# Side-chain requirements of a minibinder against a bacterial nucleoid-associated protein

The target is a bacterial nucleoid-associated protein, and the sequence used here may represent a single domain of it. Its binding site is mostly helical, with contributions from a connecting loop and from both ends of the chain.

Target sequence: MFDQLKKMAELKKIQDSFKKELITIEKNGVRVVMNGNFEVQEINLNESLSKEVQEKILIQCLNEAKDNIQKTLAKNLMSSGFSF

The binder is a 64-residue minibinder in which two helices are joined by a loop.

Starting design: GREDLEELRDVIRSVLDFLIKLYDHFAGSPNADDPINKKAMRILAKMIRFSADFLKEVEEELAQ

Backbone model:
């Protein structure tokens, strides 16, 4: 049980660290902030753009934020040193 | 005590849910076949197995 408690504490630290990770994507004044739990934290729009253009850029920002978060988390998992 | 064991159960459940969510994001990604993503998914699968096994042990102890 002591080894299991240590490993669980390490996993809890990973969870806490990931929730604090933030990725910001900004394109043409449209801004998205996403955390390491894939929760969107903030959206800022550029009202000088047409609705259709804003929607297209927002989709791009959201998909890019998701992709960047996954890449960051994969790197962090591989460098974590967690062993069984 | 029993209260400590219940806290541990709740922590394991939270971590397990997080790990499963994360695994699902990698598995559903267009880049799922990328070697880096495959390696990340293998690490996550081991973490999930450990967490699920540990949760079972804690839940069995609480049931006694």
């Amino acid at each position: 049980m002591f080894d299991q408690l240590k490993k669980m504490a390490e996993l809890k630290k990973i969870q806490d660290s990931f929730k604090k990770e933030l990725i910001t994507i900004e394109k043409n004044g449209v801004r998205v902030v996403m955390n390491g739990n894939f929760e969107v934290q903030e959206i800022n729009l550029n009202e000088s753009l047409s609705k259709e253009v804003q929607e297209k850029i927002l989709i791009q920002c959201l998909n890019e934020a998701k992709d960047n978060i996954q890449k960051t988390l994969a790197k962090n998992l591989m460098s974590s040193g967690f062993s069984f | 005590g029993r209260e400590d064991l219940e806290e541990l159960r709740d922590v394991i459940r939270s971590v397990l849910d997080f790990l499963i969510k994360l695994y699902d994001h990698f598995a559903g990604s267009p880049n799922a076949d990328d070697p880096i993503n495959k390696k990340a998914m293998r690490i996550l699968a081991k973490m999930i197995r450990f967490s699920a096994d540990f949760l079972k042990e804690v839940e069995e102890e609480l049931a006694q």

All structures and binding effects described here come from a computational model's prediction and assessment of the interface, not from measurement. Each variant is made from the running best and compared with it.

## The central helical faces

The first variant combines L19F and N37L and is predicted to improve binding. On helix 1, the binder's L19 only grazes target L11, whereas the phenylalanine rests against both L11 and I14. On helix 2, binder N37 has no steady partner, and its replacement just reaches target A74. Binder F18 also gains contact with target K19 and N37, and binder K21 adds a hydrogen bond to that asparagine. Fuller coverage of a hydrophobic patch by F19 is a plausible explanation, although the substitutions are not separated. Both are carried forward.

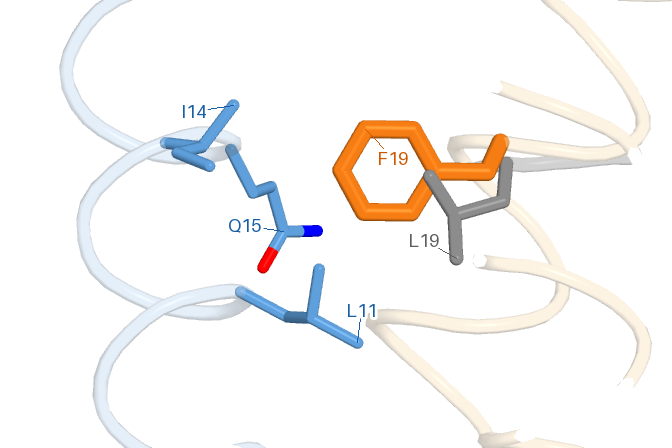
L19F beside target L11, I14 and Q15, with the old side chain in gray, the new one in orange and target residues in blue. Only one of the repeated predictions is pictured each time, with dashes for its possible hydrogen bonds; the text follows the consensus of the predictions, so the two can differ.

With F26E and F54H, predicted binding is far weaker. Binder F26 lies against target Q70, L73, A74 and L77, of which glutamate retains only Q70. Binder F54 covers target M1, Q4, L5 and M8, and histidine loses M1 and L5. Both substitutions put polar groups on largely nonpolar surfaces, which probably accounts for the loss, and neither is kept.

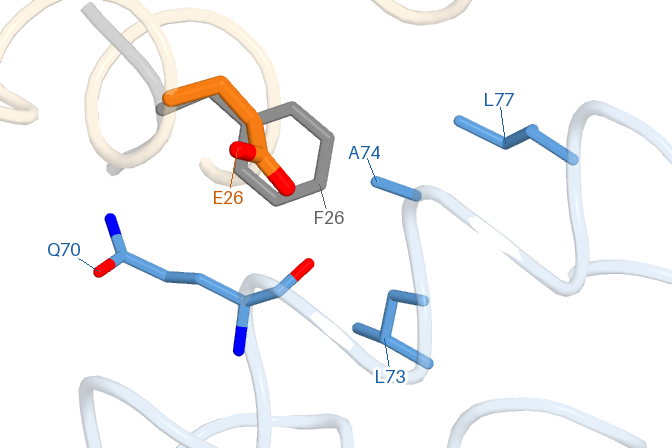
F26E with target Q70, L73, A74 and L77.

Pairing I12V with K46L leaves predicted affinity essentially unchanged. Valine still meets target M8, and leucine takes over the lysine's contact with target F84. An aliphatic surface seems sufficient at either position. As with every variant that makes no clear difference, the running best is retained.

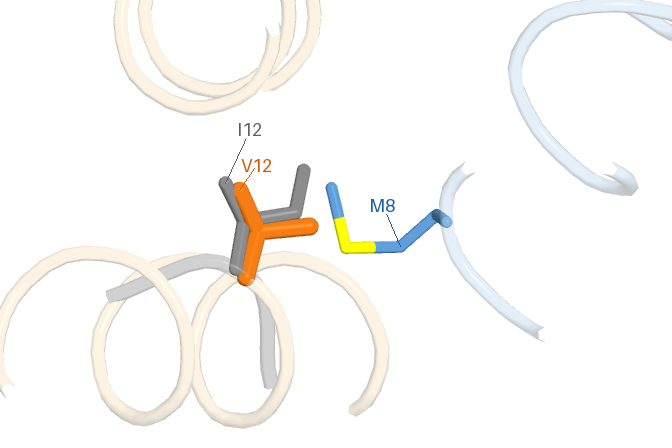
I12V with target M8.

H25M and K39L together have a neutral predicted effect. Methionine preserves the histidine's contact with target F38 and adds K66, while leucine stays against target M78. The hydrogen bond from binder position 25 to target Q70 also survives, as is reasonable for a bond made by the backbone.

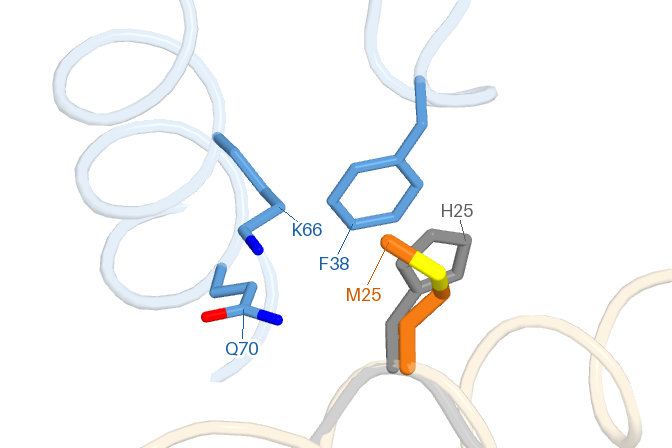
H25M with target F38, K66 and Q70.

The variant carrying F18N and F26H is predicted to impair binding severely and is discarded. Binder F18 spans target Q15, F18, K19 and N37. Asparagine keeps Q15 and hydrogen-bonds to N37, but gives up the target's F18 and K19. Histidine at binder position 26 touches only target Q70. The binder also loses hydrogen bonds from S14 and K21, and the contact of V15 with target L11, suggesting that helix 1 sits less securely without the phenyl rings.

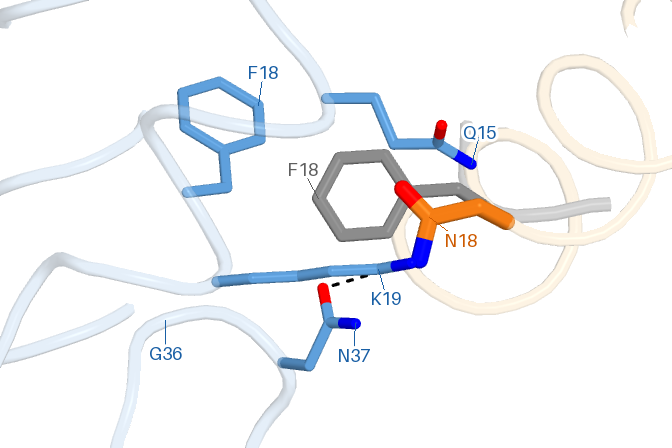
F18N with target Q15, F18, K19, G36 and N37.

Predicted binding is about the same after S14E and L44G. Glutamate exchanges the serine's hydrogen bonds to target Q15 for simple contact and forms salt bridges with target K12 and K19. Glycine leaves little contact with target L77, which binder F26 also loses, and the H25 backbone bond to target Q70 disappears. The salt bridges may offset these losses, or both changes may matter little.

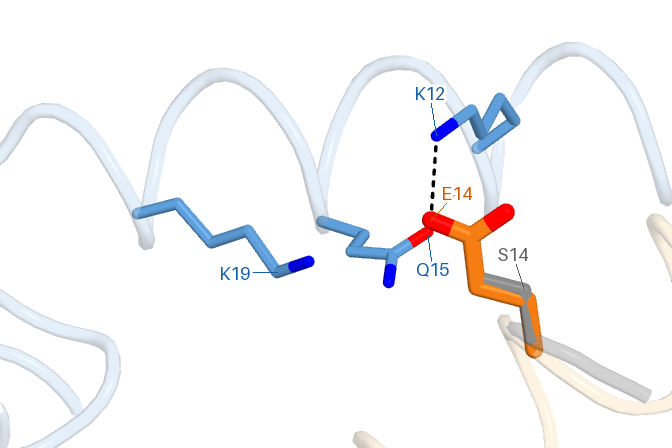
S14E with target K12, Q15 and K19.

## Helix 2 and the ends of the target chain

K39R with M47F produces no appreciable change in predicted affinity. Arginine lies against target M78 as lysine does. Phenylalanine keeps the methionine's contacts with target L11, L77 and F82 and extends to I14 and F84. This hydrophobic cluster appears to have room for a ring, but the added contacts bring no evident benefit in this pairing.

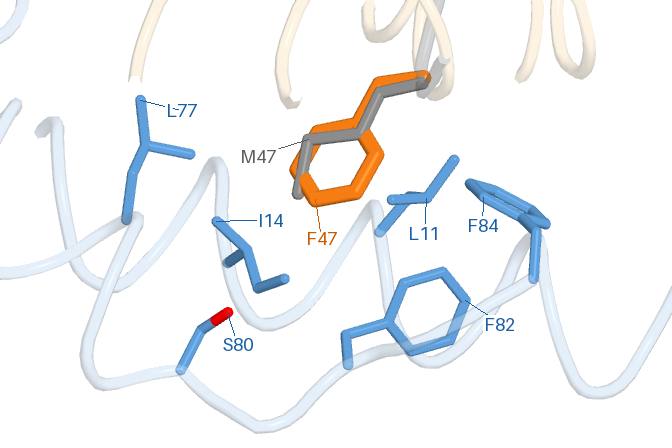
M47F with target L11, I14, L77, S80, F82 and F84.

For I36M and F50Y, the predicted effect is negligible. Methionine adds target A74 to the existing contact with M78. Tyrosine retains target Q4, K7 and F84 but loses M8 and L11, perhaps because the ring shifts to keep its hydroxyl solvated. A gain at one position could mask a loss at the other.

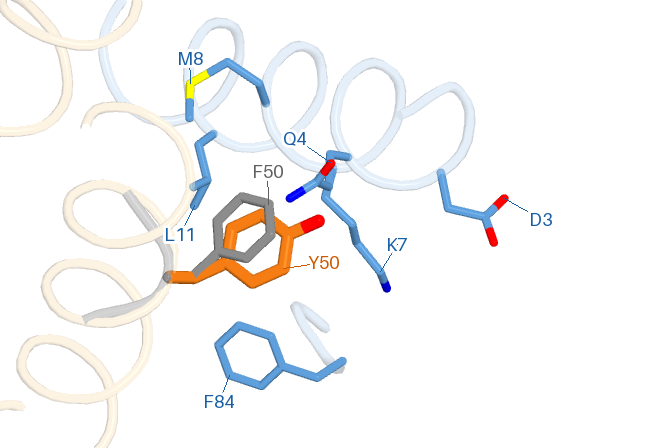
F50Y with target D3, Q4, K7, M8, L11 and F84.

## The target loop and its neighbouring helices

Introducing K21F and F26Y lowers predicted affinity, so the running best stands. Binder K21 hydrogen-bonds to the backbone and side chain of target N37; phenylalanine cannot, and leans on target F38 instead. Tyrosine bonds to the target backbone at Q70 and A74 but leaves L73 and L77. Binder L22 also loses target L73, and the H25 backbone bond breaks. The new hydrogen bonds apparently do not repay the polar and hydrophobic contacts surrendered.

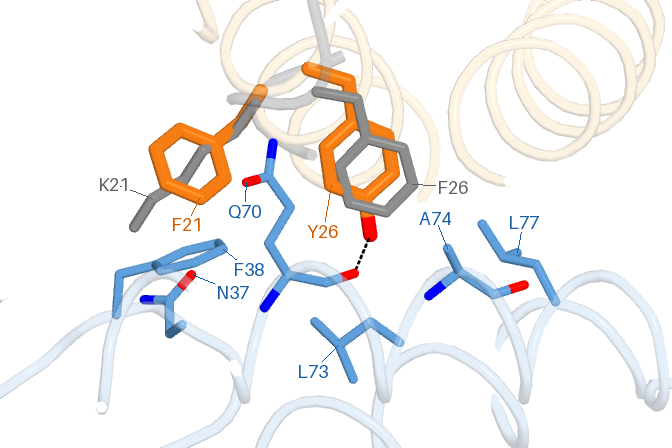
F26Y and K21F with target N37, F38, Q70, L73, A74 and L77.

V11T and A40S leave predicted binding much as it is. Binder position 11 only brushes target K12 with either side chain. Serine keeps the alanine's contact with target A74 and reaches L77, while binder I36 loses target M78. Small polar groups seem tolerable here, possibly because they change side-chain volume so little.

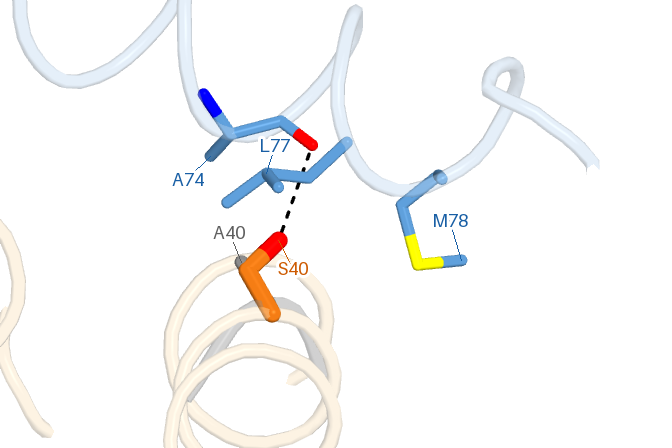
A40S with target A74, L77 and M78.

The predicted effect of F18I with I36W is strongly negative, and the pair is dropped. Isoleucine holds only target Q15, losing the target's F18, K19 and N37. Tryptophan, despite its bulk, meets just target M78, as its predecessor does. Binder F26 also loses target L73 and L77, and binder K21 loses a bond to target N37. A short, branched side chain probably cannot span the surface under position 18, though the tryptophan may also disturb the fit.

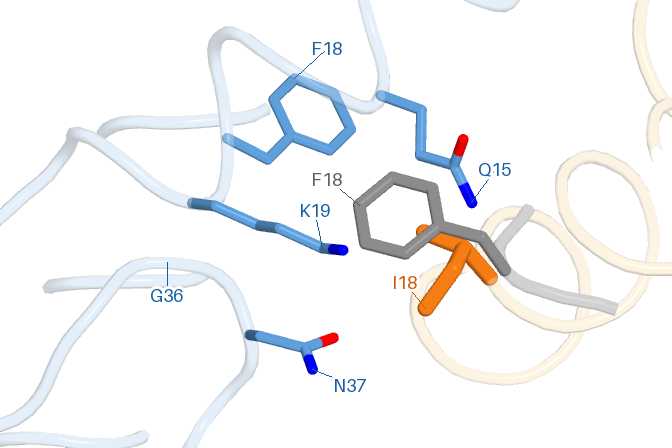
F18I with target Q15, F18, K19, G36 and N37.

S29R combined with I43V is predicted to make little difference to binding. In the binder's loop, serine scarcely reaches target Q70, whereas arginine hydrogen-bonds to it and forms a salt bridge with target D67. The arginine also approaches the like charge of target K71. Meanwhile, valine gives up most of the isoleucine's contact with target L77 and M78. Repulsion and lost packing may cancel the new polar interactions.

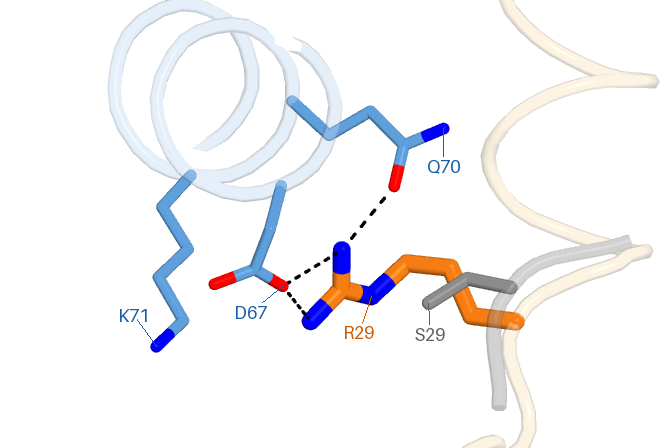
S29R with target D67, Q70 and K71.

Predicted affinity is much lower with F18M and F54K, and neither is retained. Methionine keeps the target's Q15, F18 and N37 but not K19. Lysine abandons target M1, L5 and M8 and only skims Q4. Nearby, binder L8 loses target L5, and binder E57 loses its hydrogen bond to Q4. A charge on this nonpolar patch is a likely cause, but the methionine's share cannot be separated.

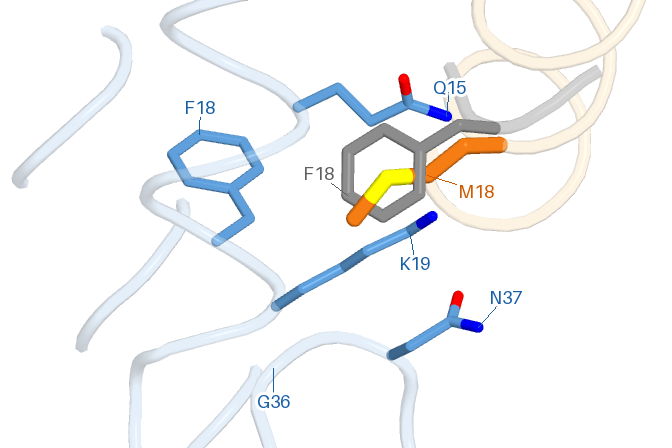
F18M with target Q15, F18, K19, G36 and N37.

With S14N and E57Q, predicted binding holds steady. Asparagine still hydrogen-bonds to target Q15, and glutamine to target Q4, so the charge at binder position 57 appears dispensable. Small shifts elsewhere, including the loss of target F84 by binder F50, have no evident net consequence.

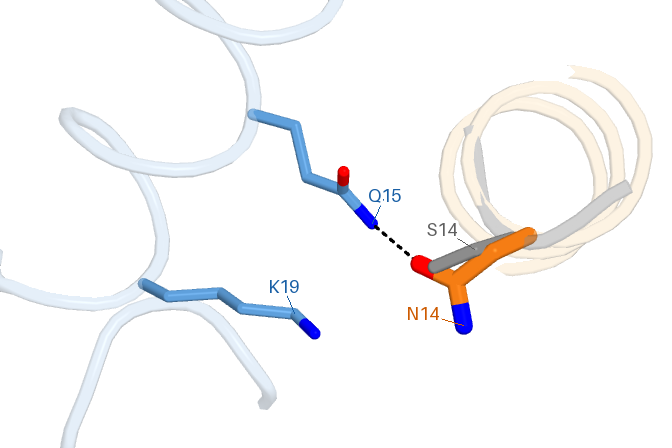
S14N with target Q15 and K19.

The combination of F18Y and M47I gives stronger predicted binding. Tyrosine keeps the ring against the target's Q15, F18 and K19, and trades contact with N37 for a hydrogen bond to the backbone of target G36. Isoleucine retains target L11 and F82 and exchanges L77 for F84. Binder V11 and F19 gain target K12 and Q15, respectively, while binder K21 loses its bond to the target backbone and F26 loses target L77. Adding a hydrogen bond without sacrificing the ring plausibly helps, although I47 may contribute too. Both substitutions enter the running best.

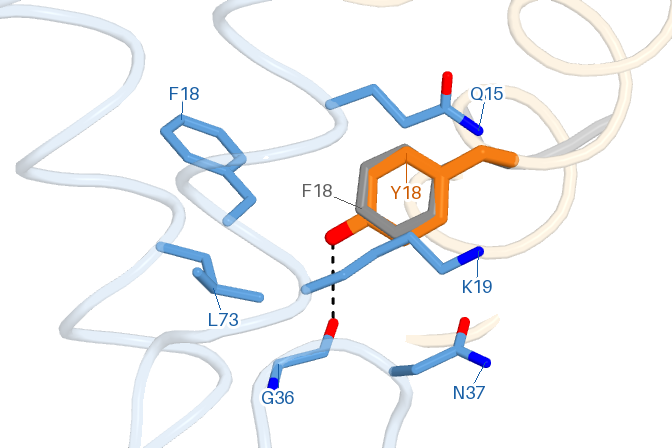
F18Y with target Q15, F18, K19, G36, N37 and L73.

## The target's N-terminal helix and the interface rim

L37F and F54Y have no clear effect on predicted affinity. At binder position 37, phenylalanine turns marginal contact into fuller packing against target Q70, K71 and A74. Tyrosine loses target M1 but keeps Q4, L5 and M8. Unlike histidine and lysine at position 54, it maintains contact with L5, which may be why it is tolerated.

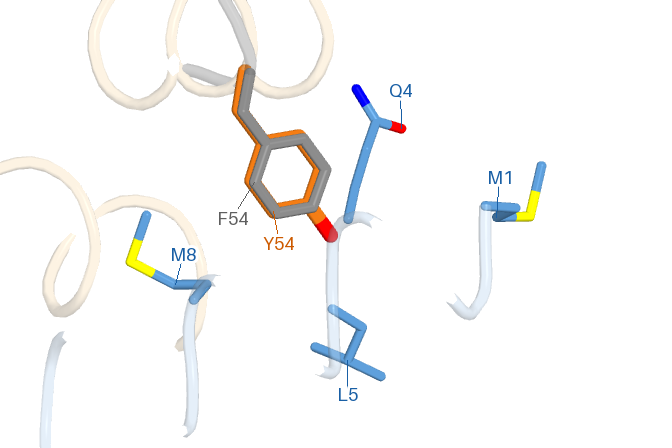
F54Y with target M1, Q4, L5 and M8.

After V11L and F54M, predicted binding is comparable to that of the running best. Leucine adds target M8 to the valine's contact with K12. Methionine covers target Q4, L5 and M8, again without M1. This suggests that binder position 54 needs a sizeable hydrophobic side chain, though not necessarily an aromatic one.

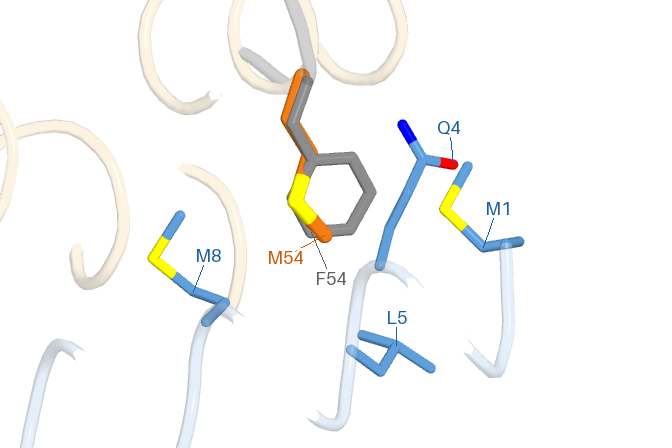
F54M with target M1, Q4, L5 and M8.

H25I with L44F is predicted neither to improve nor to impair binding appreciably. Isoleucine keeps target F38 and the backbone-mediated bond to Q70, and now also rests against that glutamine. Phenylalanine meets target L77 as leucine does. Elsewhere, binder F19 loses target L11, I14 and Q15, while binder V11, K21 and I43 gain interactions. The contacts do not readily explain why this rearrangement is neutral.

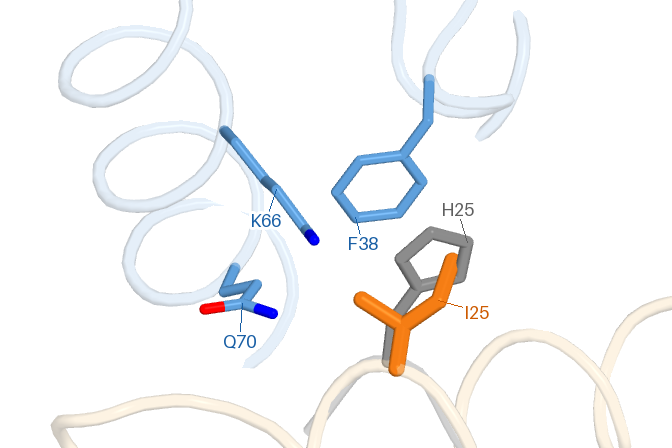
H25I with target F38, K66 and Q70.

Y18R together with F19W makes predicted binding much weaker, and the variant is set aside. Arginine hydrogen-bonds to target Q15 and forms a salt bridge with D16, but loses the target's F18, K19 and G36. Tryptophan extends the phenylalanine's contacts to the target's F18 and L77, while binder S14 loses its bonds to target Q15. Removal of the ring at position 18, crowding by tryptophan, or both may outweigh the new interactions.

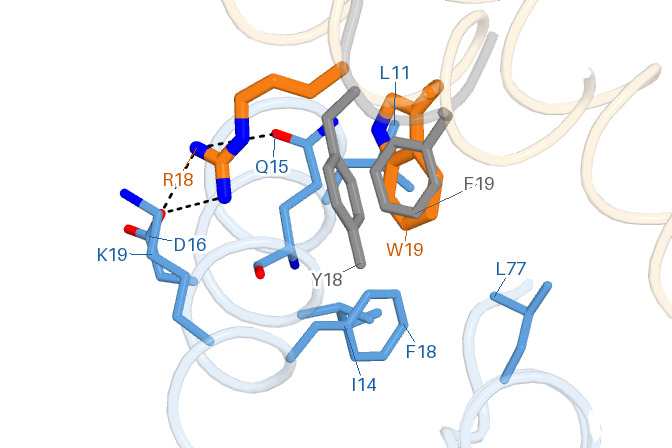
Y18R and F19W with target L11, I14, Q15, D16, F18, K19 and L77.

## The interface as a whole

The best design overall carries L19F, N37L, F18Y and M47I. Its predicted binding is far stronger than that of the starting design, and its interface is modelled with confidence.

Final design: GREDLEELRDVIRSVLDYFIKLYDHFAGSPNADDPILKKAMRILAKIIRFSADFLKEVEEELAQ

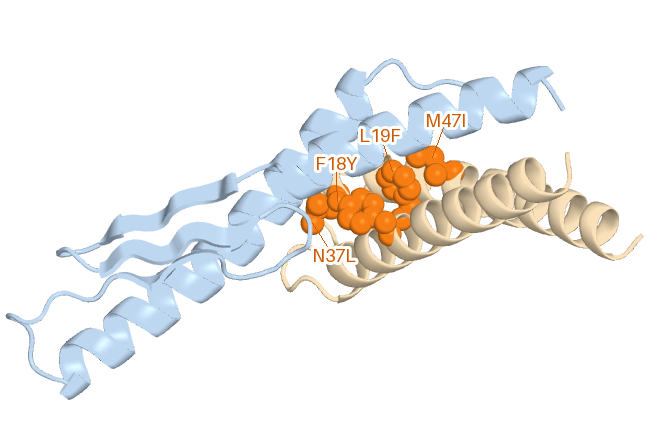
The final complex, with the target in pale blue, the binder in pale orange and side chains that differ from the start as orange spheres.

The predictions favor a row of aromatic side chains along binder helix 1, although every inference rests on paired substitutions. Position 18 suits phenylalanine or tyrosine, which covers the target's Q15, F18 and K19, with tyrosine also bonding to the G36 backbone. Position 19 suits phenylalanine against target L11 and I14. Position 26 favors phenylalanine against target L73 and A74, since glutamate, histidine and even tyrosine all accompany weaker predicted binding.

On helix 2, the predictions favor hydrophobic residues at position 47, facing target L11, F82 and F84, and at position 54, facing target L5 and M8. Isoleucine, methionine or phenylalanine fits the former, and phenylalanine, tyrosine or methionine the latter. Binder positions 14, 21 and 57 supply polar interactions around this core, while positions 11, 25 and 39 accept varied side chains.

The changes to avoid, on these predictions, are removing the ring at binder position 18, placing histidine or a charged residue at 26 or 54, and trading the hydrophobic packing at these positions for new hydrogen bonds or salt bridges.